Designing a minibinder against a Microbacteriaceae 3-hydroxyacyl-CoA dehydrogenase

The target was a 3-hydroxyacyl-CoA dehydrogenase from Microbacteriaceae, possibly a single domain of it.

Target sequence: MPTLLNAAQSETAESVIPIRSRASSPERAPRSPFEADDFFDFQPSLREELPDPAPLLENLAKSAFEIIAGARDLDQIARWVTDPVYRDLLRRVILGTRVRRRNNAPVPRPRVSVMSMTMFEPRDGVIEATILLNTHPRVRAVAIRLEGLDKRWRASVLAVL

Starting minibinder: DDEEERRRELRARYFFLKSRLERVLRRMEEMGDDGDEESRKIMMELIKILRRVMRRLRREMAQ

Folding the sequences together gives this model.
């Protein structure tokens, strides 16, 4: 079509353009100073490829507390944590078991409920969250960092405070 | 060597928590007077916990 001057010719599209709807919205600029280096830190799954992190965060926080207390098997969350996190939790489980054995104490059966969760996303595919737990009667906090890889979240930091 | 590594781990945890505290304080300030009472109470409790843990870590790092 002529008409457009070749628009047709330049065709359909200013070829320069790209036409490729290549992702037309590219501004993923860092949002804060401490995020300035993040583009070298991760091999991402894009956030849109990852499931809602909130249910996993709640489950990990409650489970980690129960695991350290001796009431839940660490292997129940093994696939959701990195090797360093797994080893740290295992160390704490072993220490807690030794203390209970020395004191001839039973395994506790804690009641744990989530009171609140704060989340932020320092960069695409990374979630940092802090969960408040009521462990009856005390309030404890769990700090978690999730990183997306292969379309799954995995905790690279899991600290029961 | 083992003590040096322990001190390094304590320091890393301290600054990780400090960054987290700074974010909570900023969010509290952004909420201002318009936030609801429950949200404010929750953030205050979190601030108390973070400060307590950070104070303990500072003492451990000094020893």
């Amino acid at each position: 079509m002529p008409t457009l001057l070749n628009a047709a010719q330049s065709e359909t599209a200013e070829s320069v353009i790209p036409i490729r709807s290549r992702a037309s919205s590219p501004e993923r600029a860092p949002r804060s100073p401490f995020e300035a280096d993040d583009f070298f830190d991760f091999q991402p799954s894009l956030r849109e490829e990852l499931p809602d992190p909130a249910p996993l965060l709640e489950n990990l926080a409650k489970s980690a507390f129960e695991i350290i207390a001796g009431a839940r098997d660490l292997d129940q969350i093994a696939r959701w944590v990195t090797d360093p996190v797994y080893r740290d939790l295992l160390r704490r489980v072993i220490l807690g078991t030794r203390v209970r054995r020395r004191n001839n104490a039973p395994v506790p059966r804690p009641r744990v409920s989530v009171m609140s969760m704060t989340m932020f996303e320092p960069r695409d595919g990374v979630i940092e969250a802090t969960i408040l737990l009521n462990t009856h009667p005390r309030v404890r906090a769990v700090a978690i960092r999730l990183e997306g890889l292969d379309k799954r979240w995995r905790a690279s930091v899991l600290a029961v405070l | 060597d083992d003590e040096e590594e322990r001190r390094r781990e304590l320091r890393a945890r301290y600054f990780f928590l400090k960054s987290r505290l700074e974010r909570v304080l900023r969010r509290m300030e952004e909420m201002g007077d318009d936030g609801d009472e429950e949200s404010r109470k929750i953030m205050m409790e979190l601030i108390k916990i973070l400060r307590r843990v950070m104070r303990r870590l500072r003492r451990e790092m000094a020893q």

Nothing here was measured, and all structures and effects on binding are computational predictions.

Phe16→Lys was disfavored by the calculation. In the starting design this ring, on the binder's first helix, rested against Ala143 and Val157 in the target's strands. With lysine, the model could not place the binder reliably, probably because a charged side chain is a poor cover for two nonpolar ones.

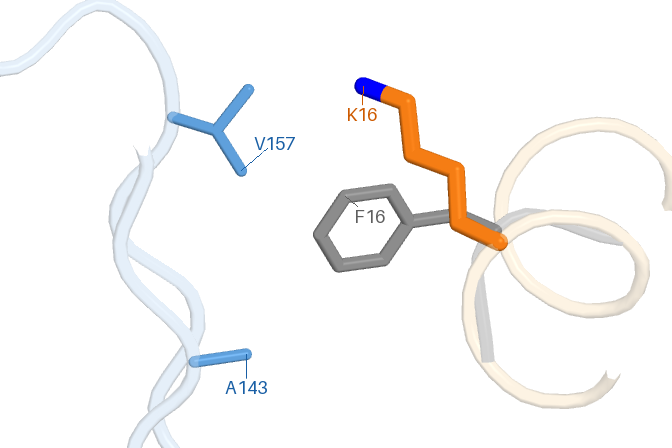
Phe16→Lys overlaid on the earlier pose near Ala143 and Val157, with the old side chain in gray, the new one in orange and target residues in blue. Dashes in these pictures mark polar contacts in a single prediction; some don't hold up in repeat predictions, and the text doesn't count them.

Leu17→Lys + Arg23→Glu came out behind the starting design in the prediction. Binder Leu17 had touched target Leu161, and Arg23 had lain against target Phe120. No dependable complex emerged. Either a charge beside Leu161 or a shorter, acidic side chain beside Phe120 could have been responsible.

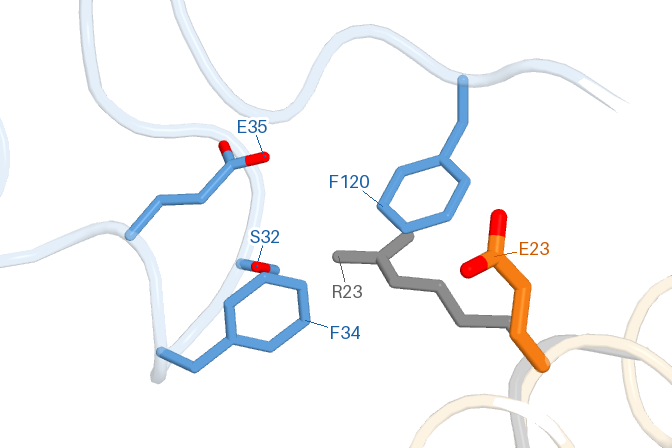
Arg23→Glu overlaid on the earlier pose, with target Ser32, Phe34, Glu35 and Phe120.

Leu50→Tyr left the prediction about where it had been and was not kept. This second-helix leucine only grazed target Leu161, so there may have been little to lose, although the variant's placement on the target was uncertain.

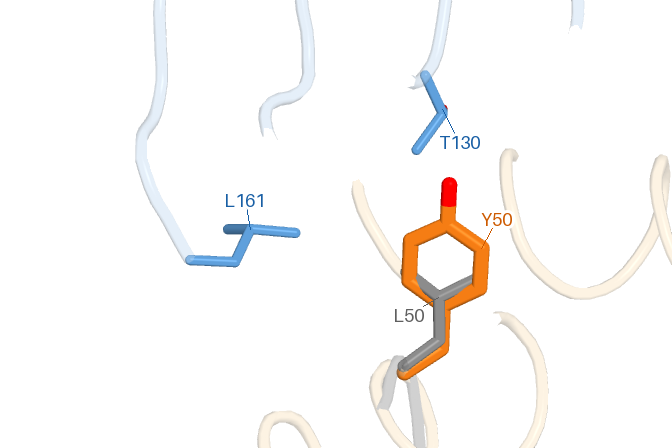
Leu50→Tyr overlaid on the earlier pose, with target Thr130 and Leu161.

Leu17→Glu + Glu45→Gln was less likely to bind, by the model. The original residues had contacted target Leu161 and Val139 respectively, and the variant found no convincing position. Both charged replacements of Leu17 had now fared poorly, which hinted at a need for a nonpolar residue, but neither had been tested alone.

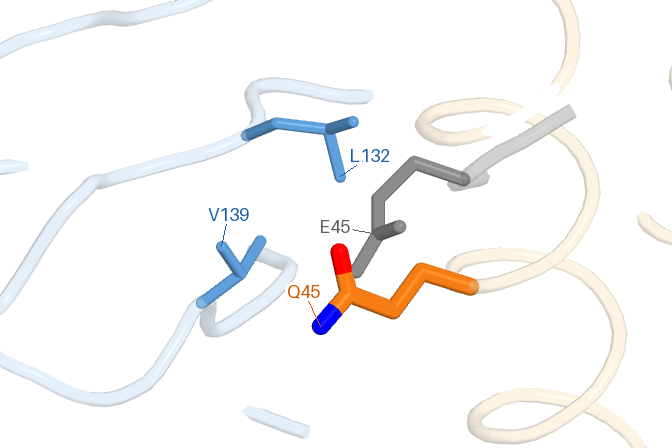
Glu45→Gln, with target Leu132 and Val139.

With Arg23→Trp, the calculation showed no real preference, and the starting design remained the running best. The indole kept the contact with target Phe120 and also reached Thr118. Meanwhile binder Arg20 lost its hydrogen bond to target Thr130, and binder Arg6 and Arg13 came near target Arg91 and Arg92. These changes may have offset the broader packing.

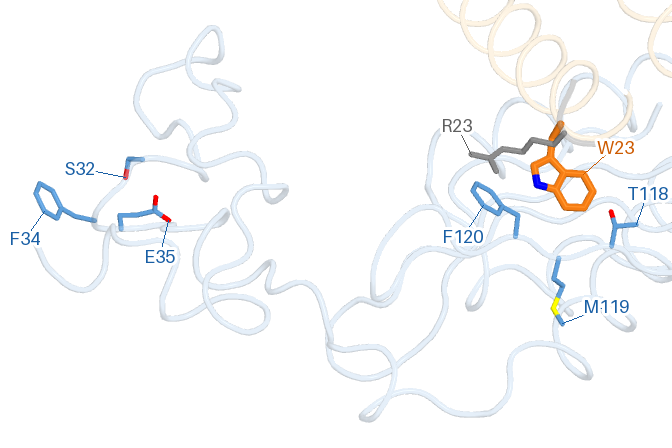
Arg23→Trp, with target Thr118, Met119, Phe120 and nearby residues.

Arg23→Phe came out ahead in the prediction and became the running best. Like the arginine, the new ring met target Phe120, but the binder shifted, and the Arg20 hydrogen bond to target Thr130 again disappeared. A compact aromatic ring plausibly suited Phe120 better than a flexible, charged chain, while needing less room than tryptophan.

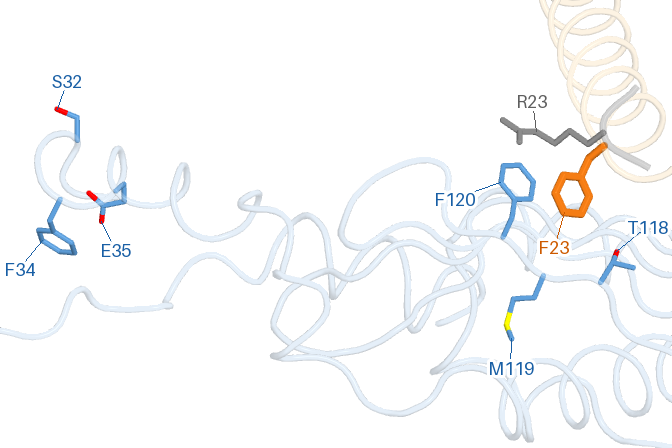
Arg23→Phe, with target Thr118, Met119, Phe120 and nearby residues.

Ile49→Glu was strongly disfavored by the calculation. From the second helix, the isoleucine had covered target Val139, Ala141 and Leu161, and with glutamate the docking became unreliable. A carboxylate on this nonpolar patch would presumably give up water without gaining a partner.

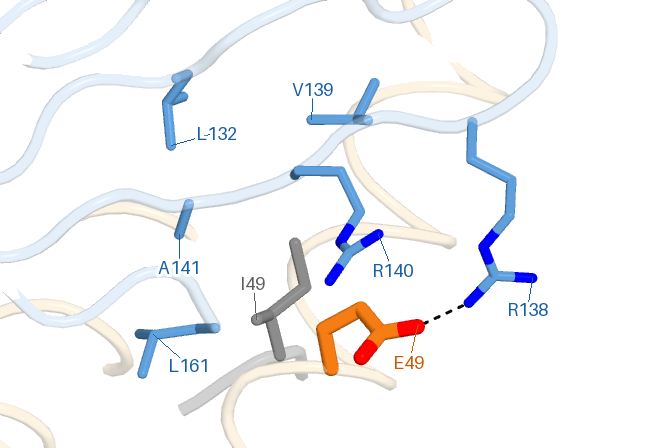
Ile49→Glu, with target Val139, Ala141, Leu161 and their neighbors.

Val24→Ser was more likely to bind, by the model, and joined Phe23 in the running best. Neither residue at this first-helix position made a consistent contact with the target. The only new feature, binder Arg13 approaching target Arg92, should if anything be repulsive, so the contacts did not explain the gain.

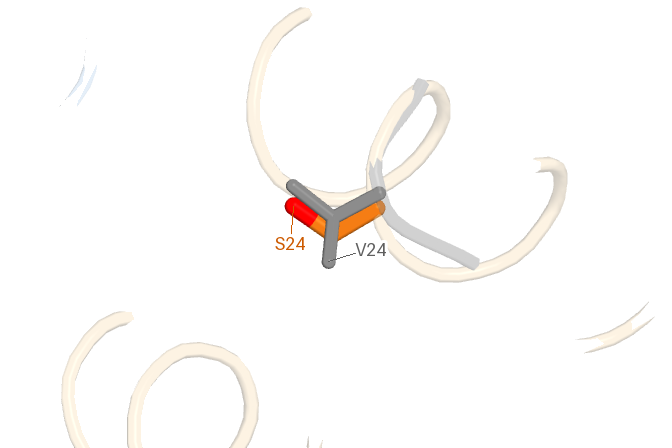
Val24→Ser, with the old binder overlaid on the new pose and no target residue close enough to draw.

Arg13→Ser came out behind in the prediction. Despite its proximity to Arg92, this first-helix arginine had formed a salt bridge with target Asp88 and leaned on target Ala159. Serine did neither, merely brushing target Ile17 as the binder moved. It was probably too short to replace either interaction.

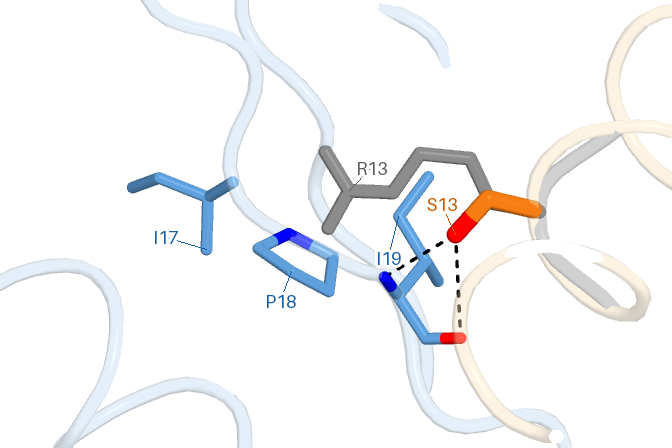
Arg13→Ser, with the old binder overlaid on the new pose and target Ile17, Pro18 and Ile19.

Arg13→Tyr was much less likely to bind, by the model. Tyrosine retained the contact with target Ala159 and added one with target Leu4, but the salt bridge was gone and the binder was displaced. Touching Ala159 was evidently not enough, and the broad, rigid ring may have fitted poorly.

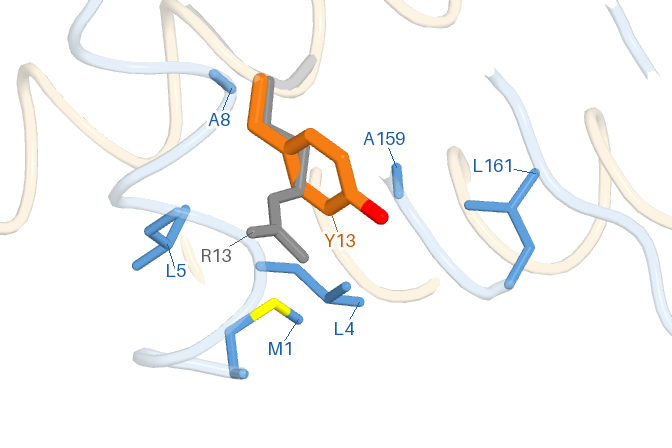
Arg13→Tyr, with the old binder overlaid on the new pose and target residues including Leu4, Ala159 and Leu161.

Leu46→Asn fell far behind the running best in the prediction. The leucine, on the second helix, had sat against target Thr130 and Leu132, and the variant had no well-defined binding position. Asparagine is close to leucine in size, so the likely problem was a polar amide where hydrocarbon had been.

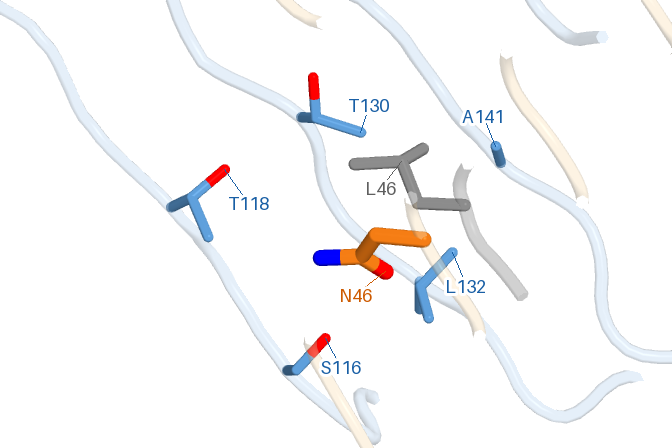
Leu46→Asn, with target Thr130, Leu132 and surrounding strand residues.

Ile49→Leu was disfavored by the calculation. Leucine still reached target Leu161 but exchanged Val139 and Ala141 for Arg140, and binder Phe23 lost touch with target Phe120. Elsewhere, binder Glu9 met target Pro84, binder Leu17 met target Ala159, and binder Arg6 approached target Arg91. Since the two isomers differ only in branching, shape seemed to matter here as well as hydrophobicity.

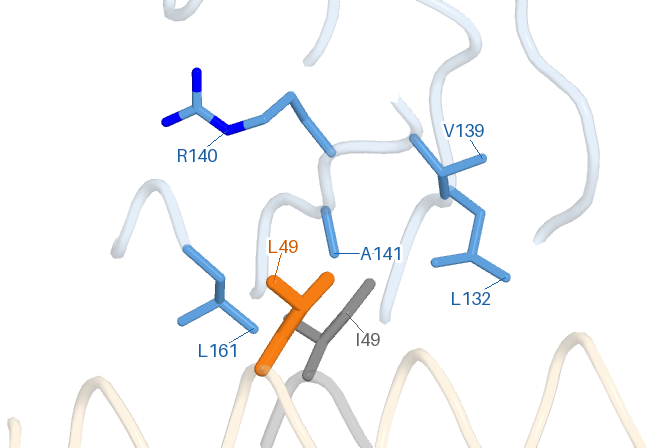
Ile49→Leu, with target Leu132, Val139, Arg140, Ala141 and Leu161.

Arg20→Leu + Phe23→His was favored by the calculation, and both replacements were carried forward. Binder Arg20 had lain against target Glu128 and formed a salt bridge with it. Leucine gave up that charge pair but contacted target Phe120, Glu128, Ala129 and Ala143, while His23 stayed against Phe120. Binder Ser19 gained a hydrogen bond to Glu128, and binder Arg13 came away from target Ala159. Wider nonpolar coverage was a plausible explanation, though this variant could not separate the two replacements.

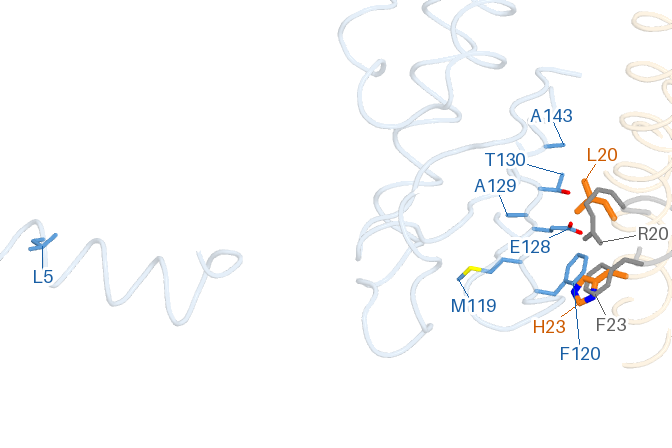
Arg20→Leu + Phe23→His, with target residues including Phe120, Glu128, Ala129 and Ala143.

Phe16→Leu came out ahead in the prediction and gave a new running best. Leucine touched the same target residues as the ring had: Glu128, Ala143, Ile144, Arg145 and Val157. The binder shifted, however, so that its Glu5 paired with target Arg87 and its Arg13 returned to target Ala159. In exchange, binder Glu9 neared the like-charged target Asp88, Leu20 left target Phe120, and Leu46 left target Leu132. A smaller residue that, unlike lysine, remained nonpolar may have let the helix settle more comfortably.

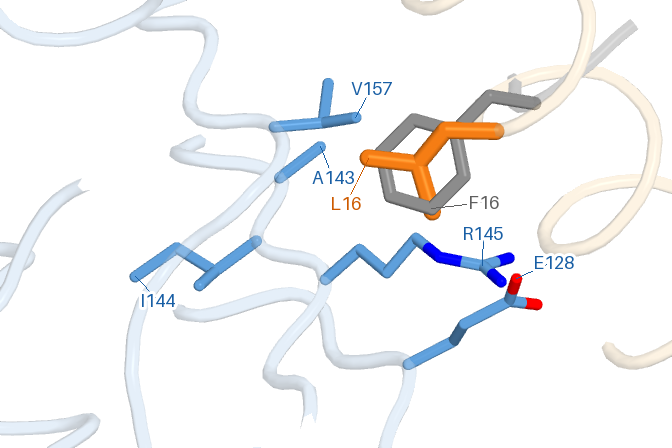
Phe16→Leu, with target Glu128, Ala143, Ile144, Arg145 and Val157.

Arg13→Ile + His23→Phe was about as likely to bind as the running best, by the model, and was not adopted. In a shifted complex, isoleucine kept the contact with target Ala159 without the salt bridge to Asp88, and Phe23 touched target Thr118 as well as Phe120. The salt bridge thus appeared dispensable in this design, unless the phenylalanine was compensating.

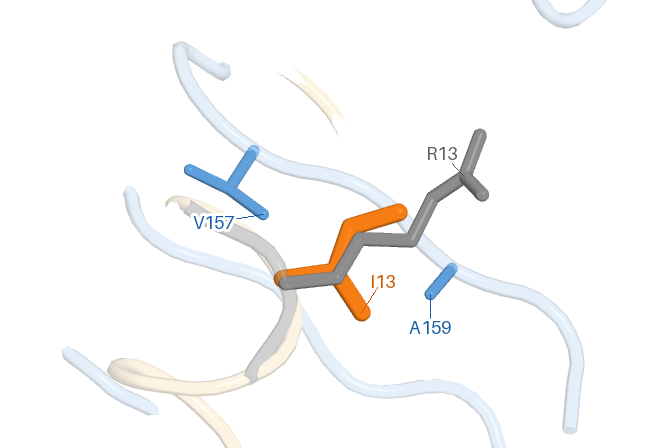
Arg13→Ile, with the old binder overlaid on the new pose and target Val157 and Ala159.

Leu46→Trp was heavily disfavored by the calculation. Tryptophan still touched target Thr130, but the binder moved and its Ile49 lost both target Ala141 and Leu161. The bulky ring probably pushed the second helix off that patch. Together with the asparagine variant, this suggested that position 46 needed a nonpolar side chain of moderate size.

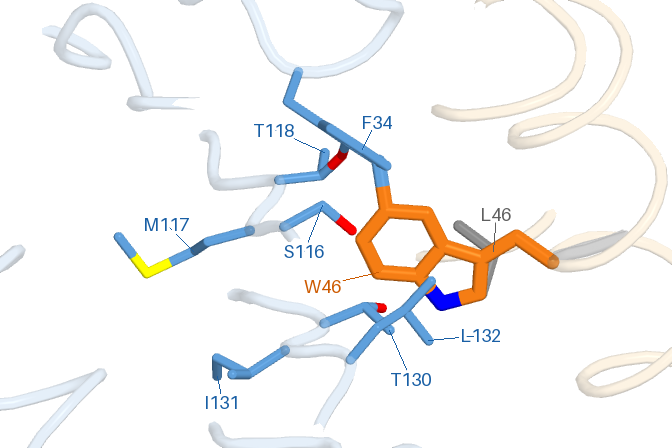
Leu46→Trp, with the old binder overlaid on the new pose and target residues including Thr118, Thr130 and Leu132.

His23→Phe alone came out level in the prediction, so histidine stayed. The phenyl ring added target Thr118 to the Phe120 contact without apparent benefit. With the two rings interchangeable here, Leu20 was the likelier source of the earlier joint gain. It also seemed that Ile13 had been tolerated in its own right, perhaps fitting Ala159 better than tiny serine or bulky tyrosine, although those were tested in an earlier design.

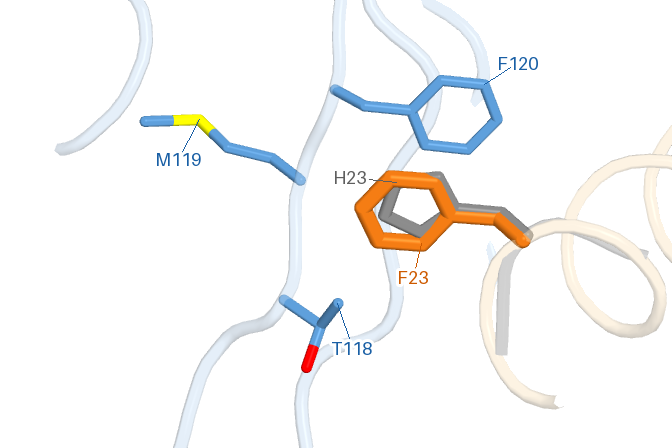
His23→Phe, with target Thr118, Met119 and Phe120.

Asp1→Met was neither favored nor disfavored by the calculation and was dropped. Neither side chain at the binder's amino terminus made lasting contact with the target.

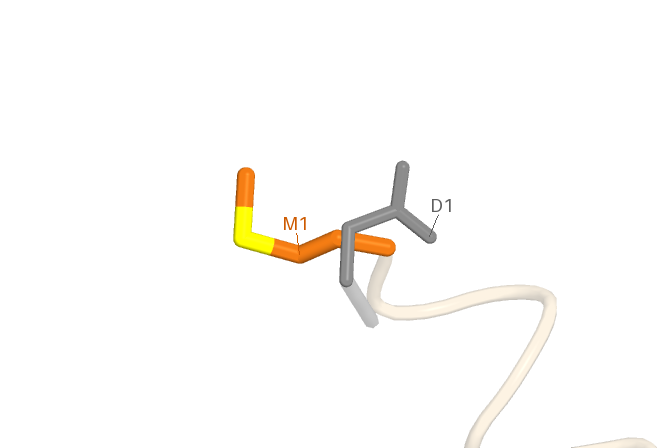
Asp1→Met, with no target residue close enough to draw.

Lys41→Arg made essentially no difference to the prediction and was not kept. It preserved the positive charge at a second-helix position where neither residue engaged the target steadily.

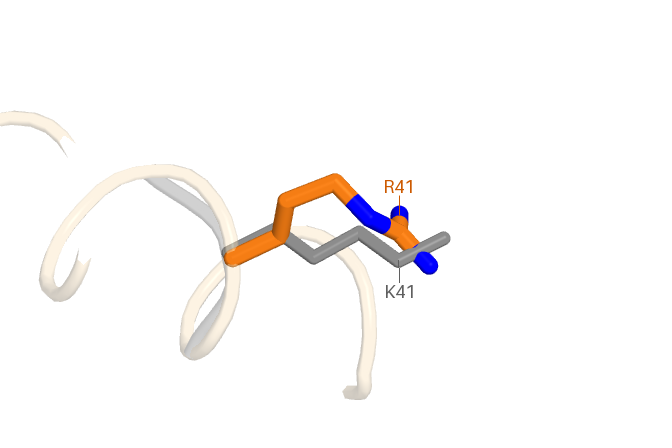
Lys41→Arg, with no target residue close enough to draw.

The best design overall carried Phe16→Leu + Arg20→Leu + Arg23→His + Val24→Ser. It came out far ahead of the starting design in the prediction, with a confidently modelled interface.

Final minibinder: DDEEERRRELRARYFLLKSLLEHSLRRMEEMGDDGDEESRKIMMELIKILRRVMRRLRREMAQ

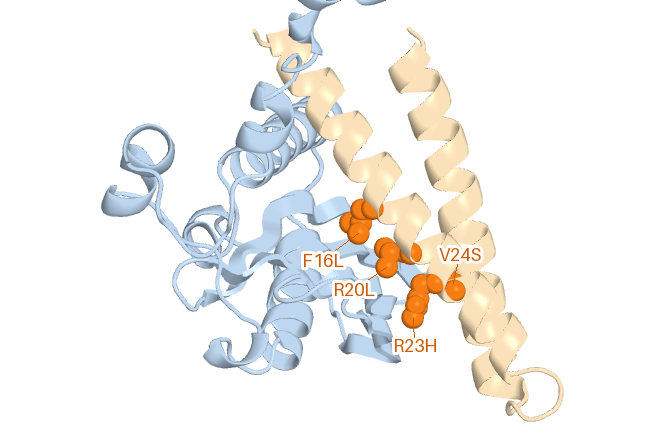
The final complex, with the target in pale blue, the binder in pale orange and side chains that differ from the start as orange spheres.

For this target, the predictions favored medium-sized nonpolar side chains laid across the strands. On the binder's first helix, that meant Leu16 over target Ala143 and Val157 and, probably, Leu20 over target Ala129 and Ala143, with a compact ring, histidine or phenylalanine, at position 23 against target Phe120. On the second helix, it meant Leu46 against target Thr130 and the branching of Ile49 against target Ala141 and Leu161. Binder Leu17 and Val53 also covered Leu161, though neither was tested alone, and Ser24 was preferred to valine for no visible reason.

Polar contacts bordered this core, with binder Ser19 hydrogen-bonded to target Glu128, and binder Glu5, Glu9 and Arg13 paired with Arg87, Arg91 and Asp88 on the target's helical side. Of those positions only 13 was varied, and it appeared to accept either arginine or isoleucine beside target Ala159. The predictions argued against lysine at 16, glutamate or even leucine at 49, a polar or oversized residue at 46, and serine or tyrosine at 13.